# Antibody mutations against an ArnR1-like winged helix-turn-helix protein

The surface this antibody Fv covers is mostly helical. It belongs to an ArnR1-like winged helix-turn-helix domain-containing protein from the TACK group, and it mixes acidic patches with arginines and exposed hydrophobic side chains. All structures and binding effects described here are computed, and none is measured.

Target sequence: MPIVPYNSLPWQALEILRVLHEDFDGRASLADLSGRVNLGGEEGRSKIALTDYYINKYLKGKYVSVELVEKKLYVNITEVGESIARRYSDFMSYEERMPLKKMKKKIKVEKIVGDKS

Starting antibody: VH: QVQLLESGGKLVKPGGSLRLSCAASGFTFSRRKMIWIRQAPGKGLEWISYIYRGGRRKIYADSLMGRFTISRDNAKNSLYLQMNSLRTEDTAVYYCARSNPLRVSPFSFSSVFDHWGQGTLVTVSS VL: DIVMTQSPLSLPVTPGEPASISCRSSQSLEDVLGDTFLEWYLQKPGQSPQLLIYLVSNRASGVPDRFSGSGSGTDFTLKISRVEAEDAGVYYCMQTRYKPYTFGGGTKVEIK

The predicted pose of the binder on its target:
């Protein structure tokens, strides 16, 4: 049974993966990515710094890789990240069928139980 | 009620251009990925192009060789296919279809193409 | 591109008898999270295609339980346990694991 991969990732990390997947074909500079996502940061905080925080804490390694190319940081979605982004993109499309209030109460992030067999 | 209606198909000479439209209603168009598929007379289905809901990421079949452009206008609930440098091999019925997330488990979904329009015929002939 | 190969190309069937359609992909359609992105569509005469099966074996809404899908990796089968007159048409498998998405060549089911 496929498990929705939300339990191990905060919604900000999932939103970064979705935008990378939907808007950037899996690769974007940190600056461009930061300009496209809305992660709910406090007024006056750098959007780049907030995006970088979620990438480094939750995504780097397993779900994205980060590389420096000509003094710019690029974020590349991995195969695992792409698979999760595809499912989260589908979940976000589904939300239209439920009242927003009811959806927020029912949404739970479940950790993907790895397929180790 | 979900409805998709293609329009713009007509007879065009080789080398010509044509723009197809797909009008959507009965669902939140701006939240759905959309595709174009074609079917040459007496032949099978051929996937042409796919556009994500924001309109930025687009995917094309390699066989099109850059001659077609998919686009969408979410304010008008409309999907488009711009076809340039048309060839006789492009003669087909062109369908649009929407993605629909189907629940697999309480928290898991998979998108499929559950509604297709009736199609619009493009004929490329001298 | 992923090549999807269907067999047979044409399948005449007596009403009430079973039918089986094969689809083979040139690569595994399973992703790293364990789902296999193989779908089946039916195009009845004069109509647009309609979804029958998704993720190998899940029936779409309104699809009778005489339709079943199975398979894994690269080999997939659609079965109709008892064919009815309304089942006539062309059946297509489709993969959405890899871009570009690709269809099989189709299997025409004819009712005798």
């Amino acid at each position: 049974m496929p498990i929705v991969p939300y339990n191990s990732l905060p919604w900000q990390a999932l939103e970064i993966l979705r935008v990378l997947h939907e808007d950037f074909d899996g690769r974007a500079s940190l600056a461009d990515l930061s300009g496209r996502v809305n992660l709910g940061g406090e007024e006056g905080r750098s959007k780049i710094a907030l995006t970088d925080y979620y990438i480094n804490k939750y995504l780097k390694g397993k779900y994205v890789s980060v590389e420096l190319v000509e003094k710019k940081l690029y974020v590349n979605i991995t195969e695992v990240g792409e698979s999760i982004a595809r499912r989260y993109s589908d979940f976000m499309s589904y939300e239209e069928r439920m009242p927003l209030k009811k959806m927020k109460k029912k949404i739970k992030v479940e950790k993907i139980v790895g397929d180790k067999s | 009620q979900v409805q998709l209606l293609e329009s713009g198909g007509k007879l065009v000479k080789p080398g010509g251009s044509l723009r197809l439209s797909c009008a959507a209603s009965g669902f939140t168009f701006s939240r759905r990925k959309m595709i174009w598929i074609r079917q040459a007379p007496g032949k099978g289905l051929e996937w042409i192009s796919y556009i994500y809901r924001g309109g930025r990421r687009k995917i094309y079949a390699d066989s099109l060789m850059g001659r077609f452009t998919i686009s969408r206008d979410n304010a008008k609930n409309s999907l488009y296919l711009q076809m340039n440098s048309l060839r006789t091999e492009d003669t087909a019925v062109y369908y649009c279809a929407r993605s629909n997330p189907l629940r697999v488990s309480p928290f898991s979904f998979s998108s499929v193409f559950d509604h297709w329009g009736q199609g619009t015929l493009v004929t490329v002939s001298s | 591109d992923i090549v999807m190969t269907q067999s047979p190309l044409s399948l005449p069937v007596t009403p009430g008898e079973p039918a089986s359609i094969s689809c083979r992909s040139s690569q595994s359609l399973e992703d790293v999270l364990g789902d296999t992105f193989l779908e089946w569509y039916l195009q009845k005469p004069g109509q647009s295609p309609q979804l029958l099966i998704y993720l190998v074996s899940n029936r779409a809404s309104g699809v009778p339980d005489r339709f079943s899908g199975s398979g894994s990796g690269t080999d997939f089968t659609l079965k109709i346990s008892r064919v009815e007159a309304e089942d006539a048409g062309v059946y297509y498998c489709m993969q959405t694991r890899y871009k570009p998405y690709t269809f099989g060549g189709g299997t025409k089911v004819e009712i005798k």

Heavy-chain residues carry the prefix H: and light-chain residues L:, while unprefixed residues belong to the target. Numbering is sequential along each chain. Each mutant is made from the best design so far and compared with it.

## What comes of P to V at position H:101, V to F at H:104 and L to H at L:33?

Predicted affinity decreases sharply. H:P101 originally rests against D90, S93 and Y94, and L:L33 against S83, I84 and R87, while H:V104 has no lasting contact. The mutant cannot be placed reliably on the target, so the cause is unclear.

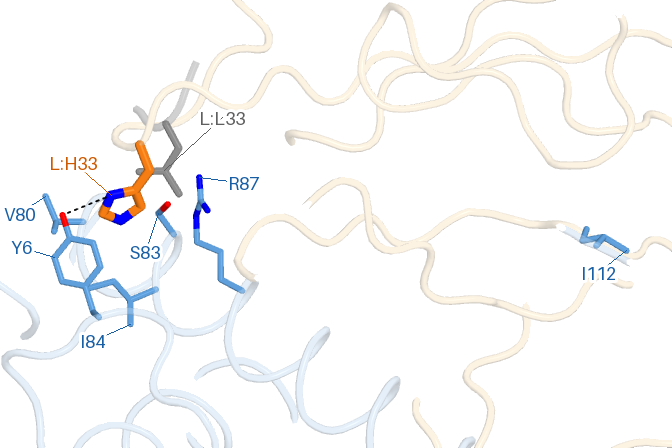
L to H at position L:33 near S83, I84 and R87, with the old side chain gray, the new one orange and the target blue. Dashes in these pictures mark polar contacts in a single prediction; some don't hold up in repeat predictions, and the text doesn't count them.

## How do Y to F at position H:52, R to L at H:56 and D to N at L:31 fare?

The mutant scores far below the starting design. H:F52 keeps E22 but loses H21, and the antibody shifts. Two salt bridges disappear, from H:R56 to D23 and from L:D31 to R87. Neutral replacements cannot supply that charge pairing, which may explain the drop.

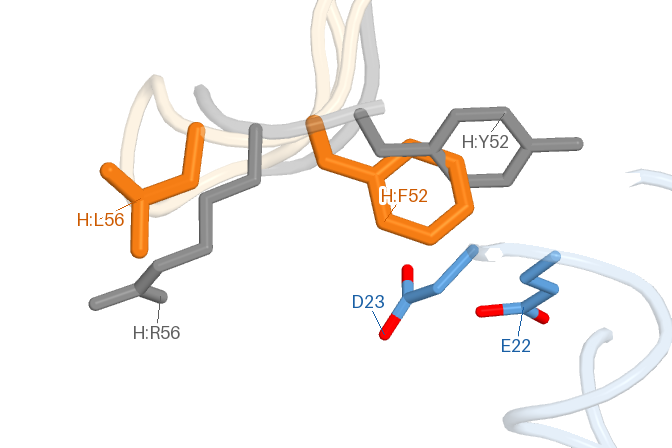
Y to F at position H:52 and R to L at H:56 near E22 and D23, with the old binder overlaid on the new pose.

## What about Y to K at position H:52 and S to F at H:108?

This pair is inferior by the score. The lysine touches E22 but not H21, which the ring also covered. H:F108 lies against Y6 and R87, whereas the serine touched P2. Elsewhere, H:K33 loses its bonds to S89 and D90, a loss the new packing apparently cannot offset.

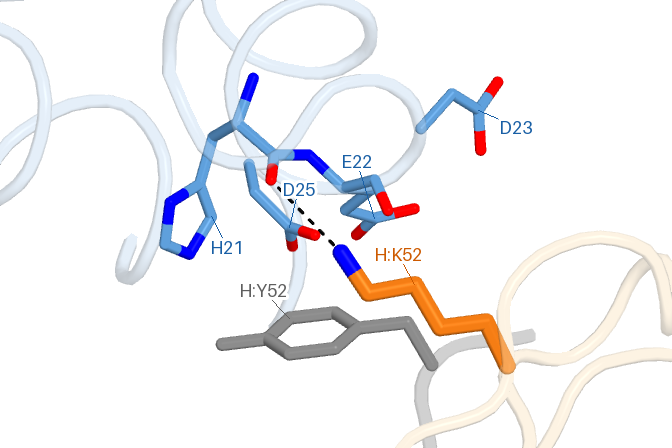
Y to K at position H:52 beside H21 and E22.

## What follows from E to I at position L:30 and F to S at L:37?

Predicted affinity decreases steeply. Neither residue at L:30 holds a contact. L:F37 leans on R86, but the small serine hardly reaches it, and L:T96 loses its backbone hydrogen bond to that arginine. A ring may be needed to support the long side chain of R86.

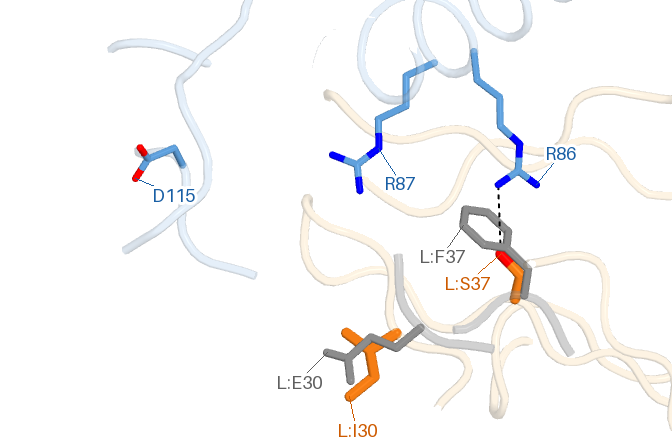
F to S at position L:37 and E to I at L:30, with R86 and R87.

## What happens with R to L at position H:32, V to T at H:104 and D to I at L:31?

The score puts this mutant far below the starting design. H:32 trades a salt bridge with E96 for contact with R97, and H:104 stays out of contact. L:I31 touches S83 but cannot replace the aspartate's hydrogen bond to it or its salt bridge to R87. The pose moves, plausibly because two charged anchors are gone.

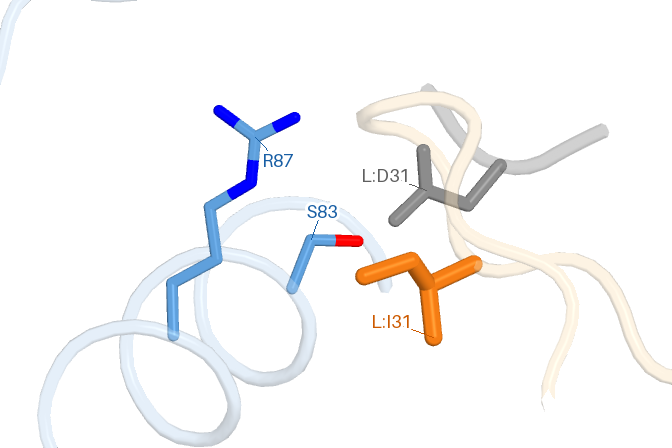
D to I at position L:31 beside S83 and R87.

## What do D to S at position L:31 and L to V at L:33 do?

Predicted affinity decreases. L:V33 keeps the leucine's three partners and adds a backbone hydrogen bond to R87. L:S31, however, only grazes S83 and has no charge to offer R87. The antibody shifts, and the missing salt bridge is again a likely contributor.

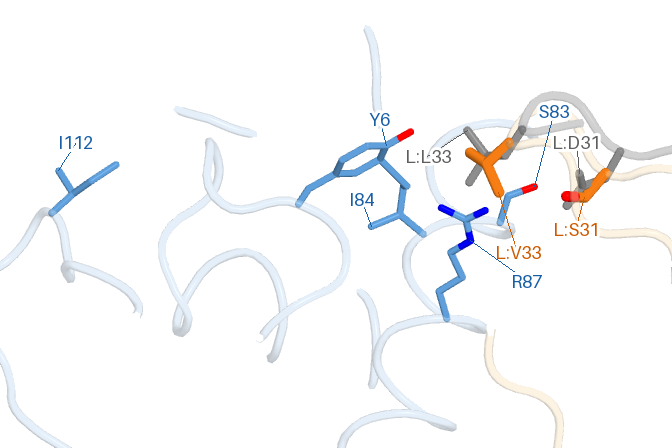
L to V at position L:33 and D to S at L:31 near S83, I84 and R87.

## Where do R to S at position H:31, F to Y at H:107 and F to L at L:37 lead?

The result is far inferior by the score. H:S31 hydrogen-bonds to E96 but gives up the backbone bond to S93. H:Y107 loses the phenylalanine's packing against V4 and E110, and L:L37 scarcely meets R86. L:D31 also switches from R87 to R86, so several losses may add up.

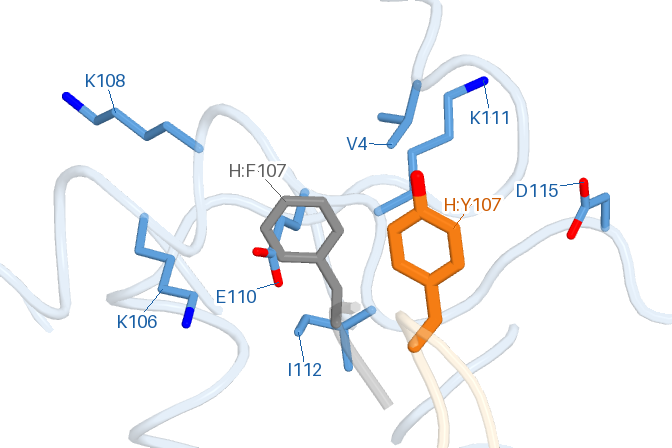
F to Y at position H:107 near V4 and E110.

## What is the effect of T to I at position H:28, S to D at H:105 and F to Y at L:37?

Predicted affinity is essentially unchanged, and the starting design stays. Lacking a hydroxyl, H:I28 drops the hydrogen bond to E96. H:105 only brushes the target's N-terminus before and after. L:Y37 preserves the ring against R86, suggesting that tyrosine is tolerated there.

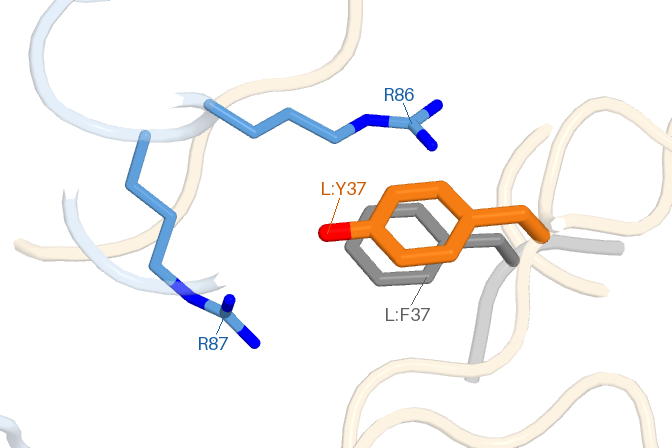
F to Y at position L:37 beside R86 and R87.

## How does R to N at position H:31 with F to Y at L:37 compare?

Predicted affinity increases, and both mutations are carried forward. L:Y37 still rests on R86. H:N31 gives up the arginine's packing on E96, but keeps the backbone bond to S93 and adds a bond to that residue's backbone. H:R53 gains hydrogen bonds to S89 and S93, while H:K33 loses its own to S89. The short amide may suit this polar network, though neither mutation is tested alone.

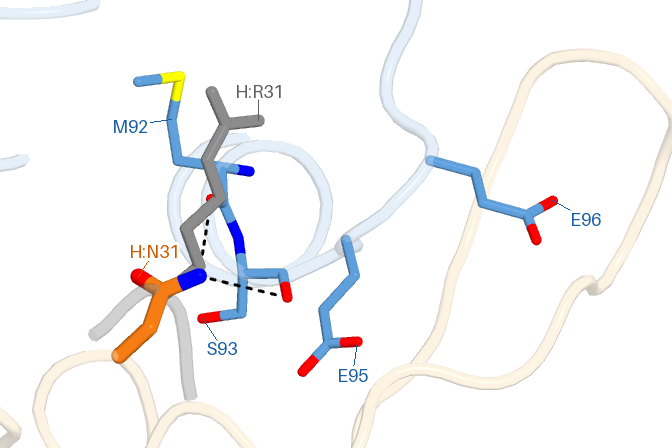
R to N at position H:31 near S93 and E96.

## What comes of R to K at position H:53, F to L at H:113 and A to F at L:60?

The mutant scores above the best design so far, and all three mutations are kept. H:K53 retains the E22 salt bridge and the bonds to S89 and S93. It also packs against E22 and avoids the arginine's close approach to the positive R18. Reduced repulsion could explain the gain, but H:113 and L:60, which make no lasting contact, may act indirectly.

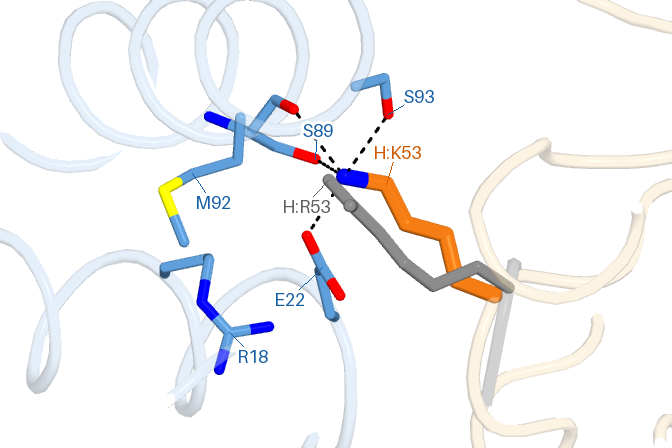
R to K at position H:53 among R18, E22, S89 and S93.

## How do Y to F at position H:52, S to E at H:99 and E to Q at L:30 fare?

They score below the best design so far. H:F52 holds E22 but loses H21, and the other two positions remain out of contact. H:K53 loses its E22 packing and a bond to S89, and H:K33 its salt bridge to D90. The contacts do not reveal which mutation is responsible.

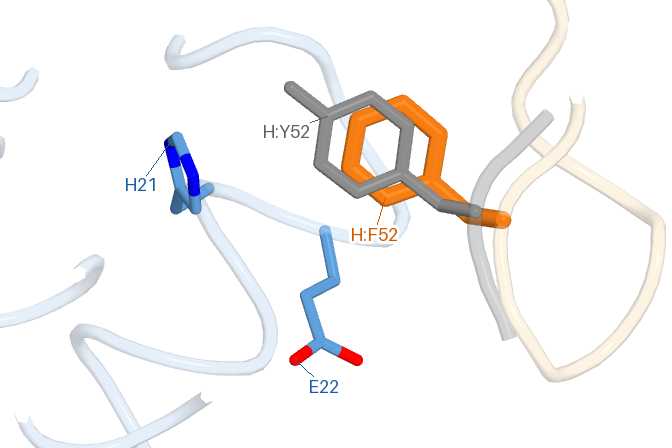
Y to F at position H:52 beside H21 and E22.

## What about N to H at position H:31 and R to E at H:57?

Predicted affinity decreases. H:N31 by now bonds to M92, S93 and R97, whereas the histidine merely lies against E96. H:R57 bonds to the H21 backbone and pairs with D25, but glutamate loses both and puts negative charge beside D23. Repulsion from this acidic patch may contribute to the shifted pose.

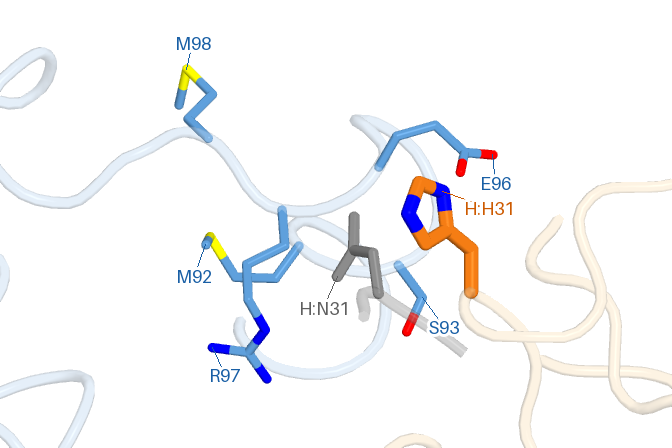
N to H at position H:31 near M92, S93, E96 and R97.

## What happens with R to Y at position H:57, P to R at H:101 and D to E at L:31?

This mutant is markedly inferior by the score, and no dependable pose emerges. The original residues supply salt bridges from H:57 to D25 and L:31 to R87, plus the proline's fit against D90, S93 and Y94. Disturbing any of these could matter.

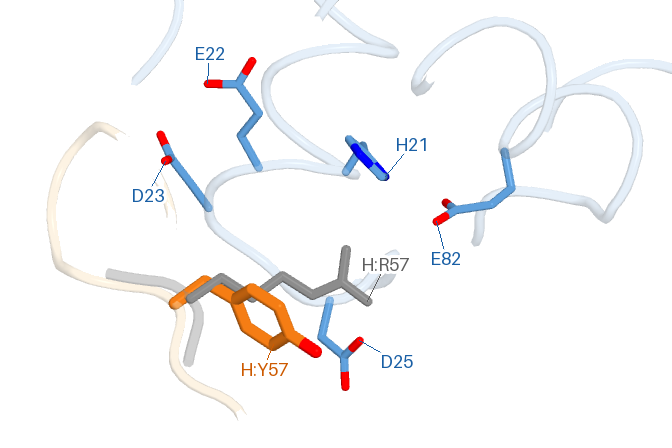
R to Y at position H:57 near H21 and D25, with the mutant overlaid on the earlier pose.

## What follows from R to K at position H:56, Y to E at L:37 and R to D at L:97?

Predicted affinity decreases greatly, and the binding position is uncertain. Beforehand, H:R56 pairs with D23, L:Y37 contacts R86 and R87, and L:R97 pairs with E79. Losing the ring and reversing the charge opposite E79 are plausible causes, but no pose confirms them.

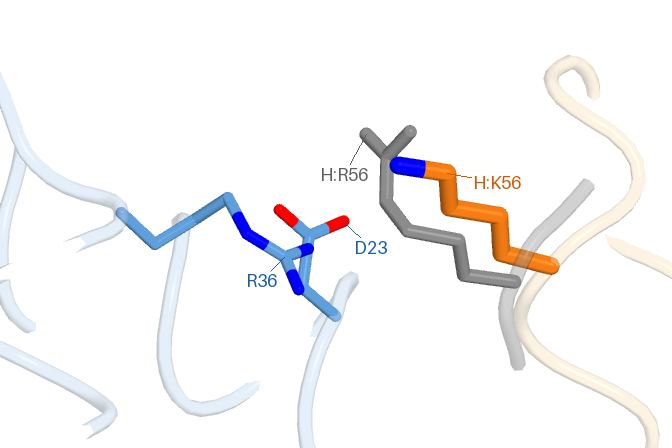
R to K at position H:56 beside D23 and R36.

## What do Y to F at position H:52, L to F at L:33 and P to R at L:100 do?

The mutant is superior by the score, and all three mutations are adopted. L:F33 keeps S83, I84 and R87 and extends to V80, perhaps covering this hydrophobic patch more fully. H:F52 holds both H21 and E22 this time, so the tyrosine hydroxyl seems dispensable. L:100 has no lasting contact in either form. The gain comes despite two lost bonds to D90 and cannot be assigned to one mutation.

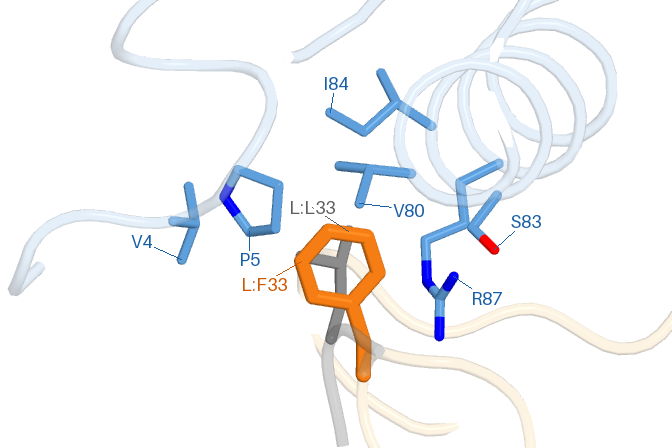
L to F at position L:33 against V80, S83, I84 and R87.

## Where do F to Y at position H:107 and Y to L at L:37 lead?

The pair scores below the best design so far. H:107 exchanges a backbone hydrogen bond to R87 for packing on V4. Unlike the tyrosine, L:L37 hardly reaches R86. L:D31 loses R87, and L:V32 and L:F33 lose V80, suggesting that the whole light-chain loop loosens.

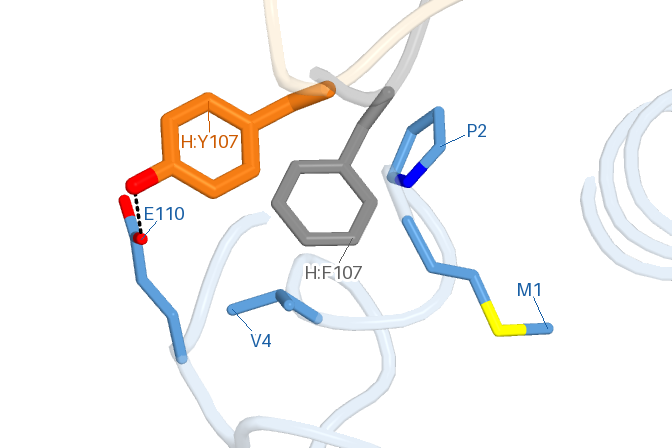
F to Y at position H:107 near V4, with the old binder overlaid on the new pose.

## What is the effect of R to D at position H:56 and D to Y at L:31?

Predicted affinity decreases heavily, and the mutant has no trustworthy pose. H:R56 lies against D23 and R36, and L:D31 pairs with R87. Aspartate might suit R36 but would repel D23, while tyrosine cannot form a salt bridge. These explanations remain inferences.

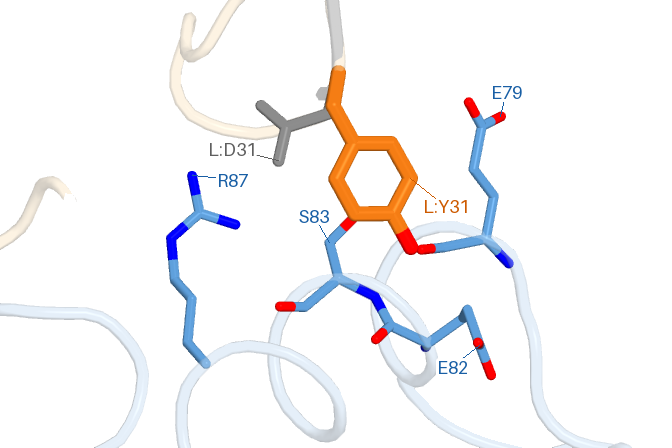
D to Y at position L:31 near S83 and R87, with the mutant overlaid on the earlier pose.

## Which design comes out on top?

The best overall carries H:N31, H:F52, H:K53, H:L113, L:F33, L:Y37, L:F60 and L:R100. It scores far above the start, and its interface is predicted with confidence.

Final antibody: VH: QVQLLESGGKLVKPGGSLRLSCAASGFTFSNRKMIWIRQAPGKGLEWISYIFKGGRRKIYADSLMGRFTISRDNAKNSLYLQMNSLRTEDTAVYYCARSNPLRVSPFSFSSVLDHWGQGTLVTVSS VL: DIVMTQSPLSLPVTPGEPASISCRSSQSLEDVFGDTYLEWYLQKPGQSPQLLIYLVSNRFSGVPDRFSGSGSGTDFTLKISRVEAEDAGVYYCMQTRYKRYTFGGGTKVEIK

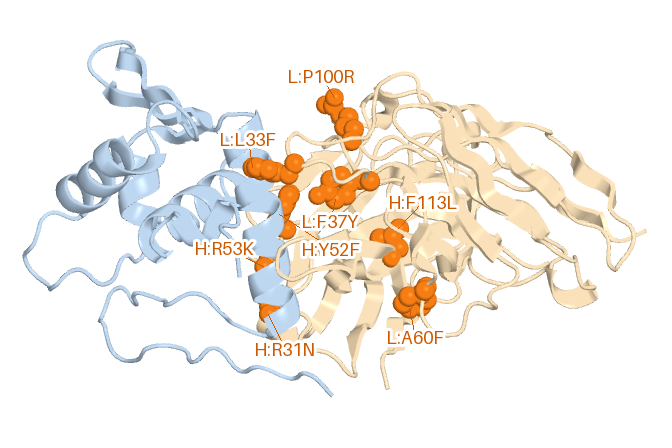
The final complex, with the target pale blue, the binder pale orange and side chains that differ from the start as orange spheres.

## What does this target want from a binder?

The predictions favor positive side chains along the acidic patch of E22, D23 and D25, with lysine at H:53 and arginines at H:56 and H:57. Arginines at H:32 and L:97 meet E96 and E79, while aspartates at L:31 and L:35 pair with R87.

They also favor rings at H:52 against H21 and E22, at L:37 against R86, and at L:33 over V80 and I84. H:P101 and H:F109 cover D90 and Y94, and asparagine at H:31 suits the backbone near S93.

The changes to avoid, by these predictions, are replacing L:D31 or H:P101, removing the ring at L:37, and placing acids opposite D23 or E79. Because mutations always come in groups, each of these preferences is an inference.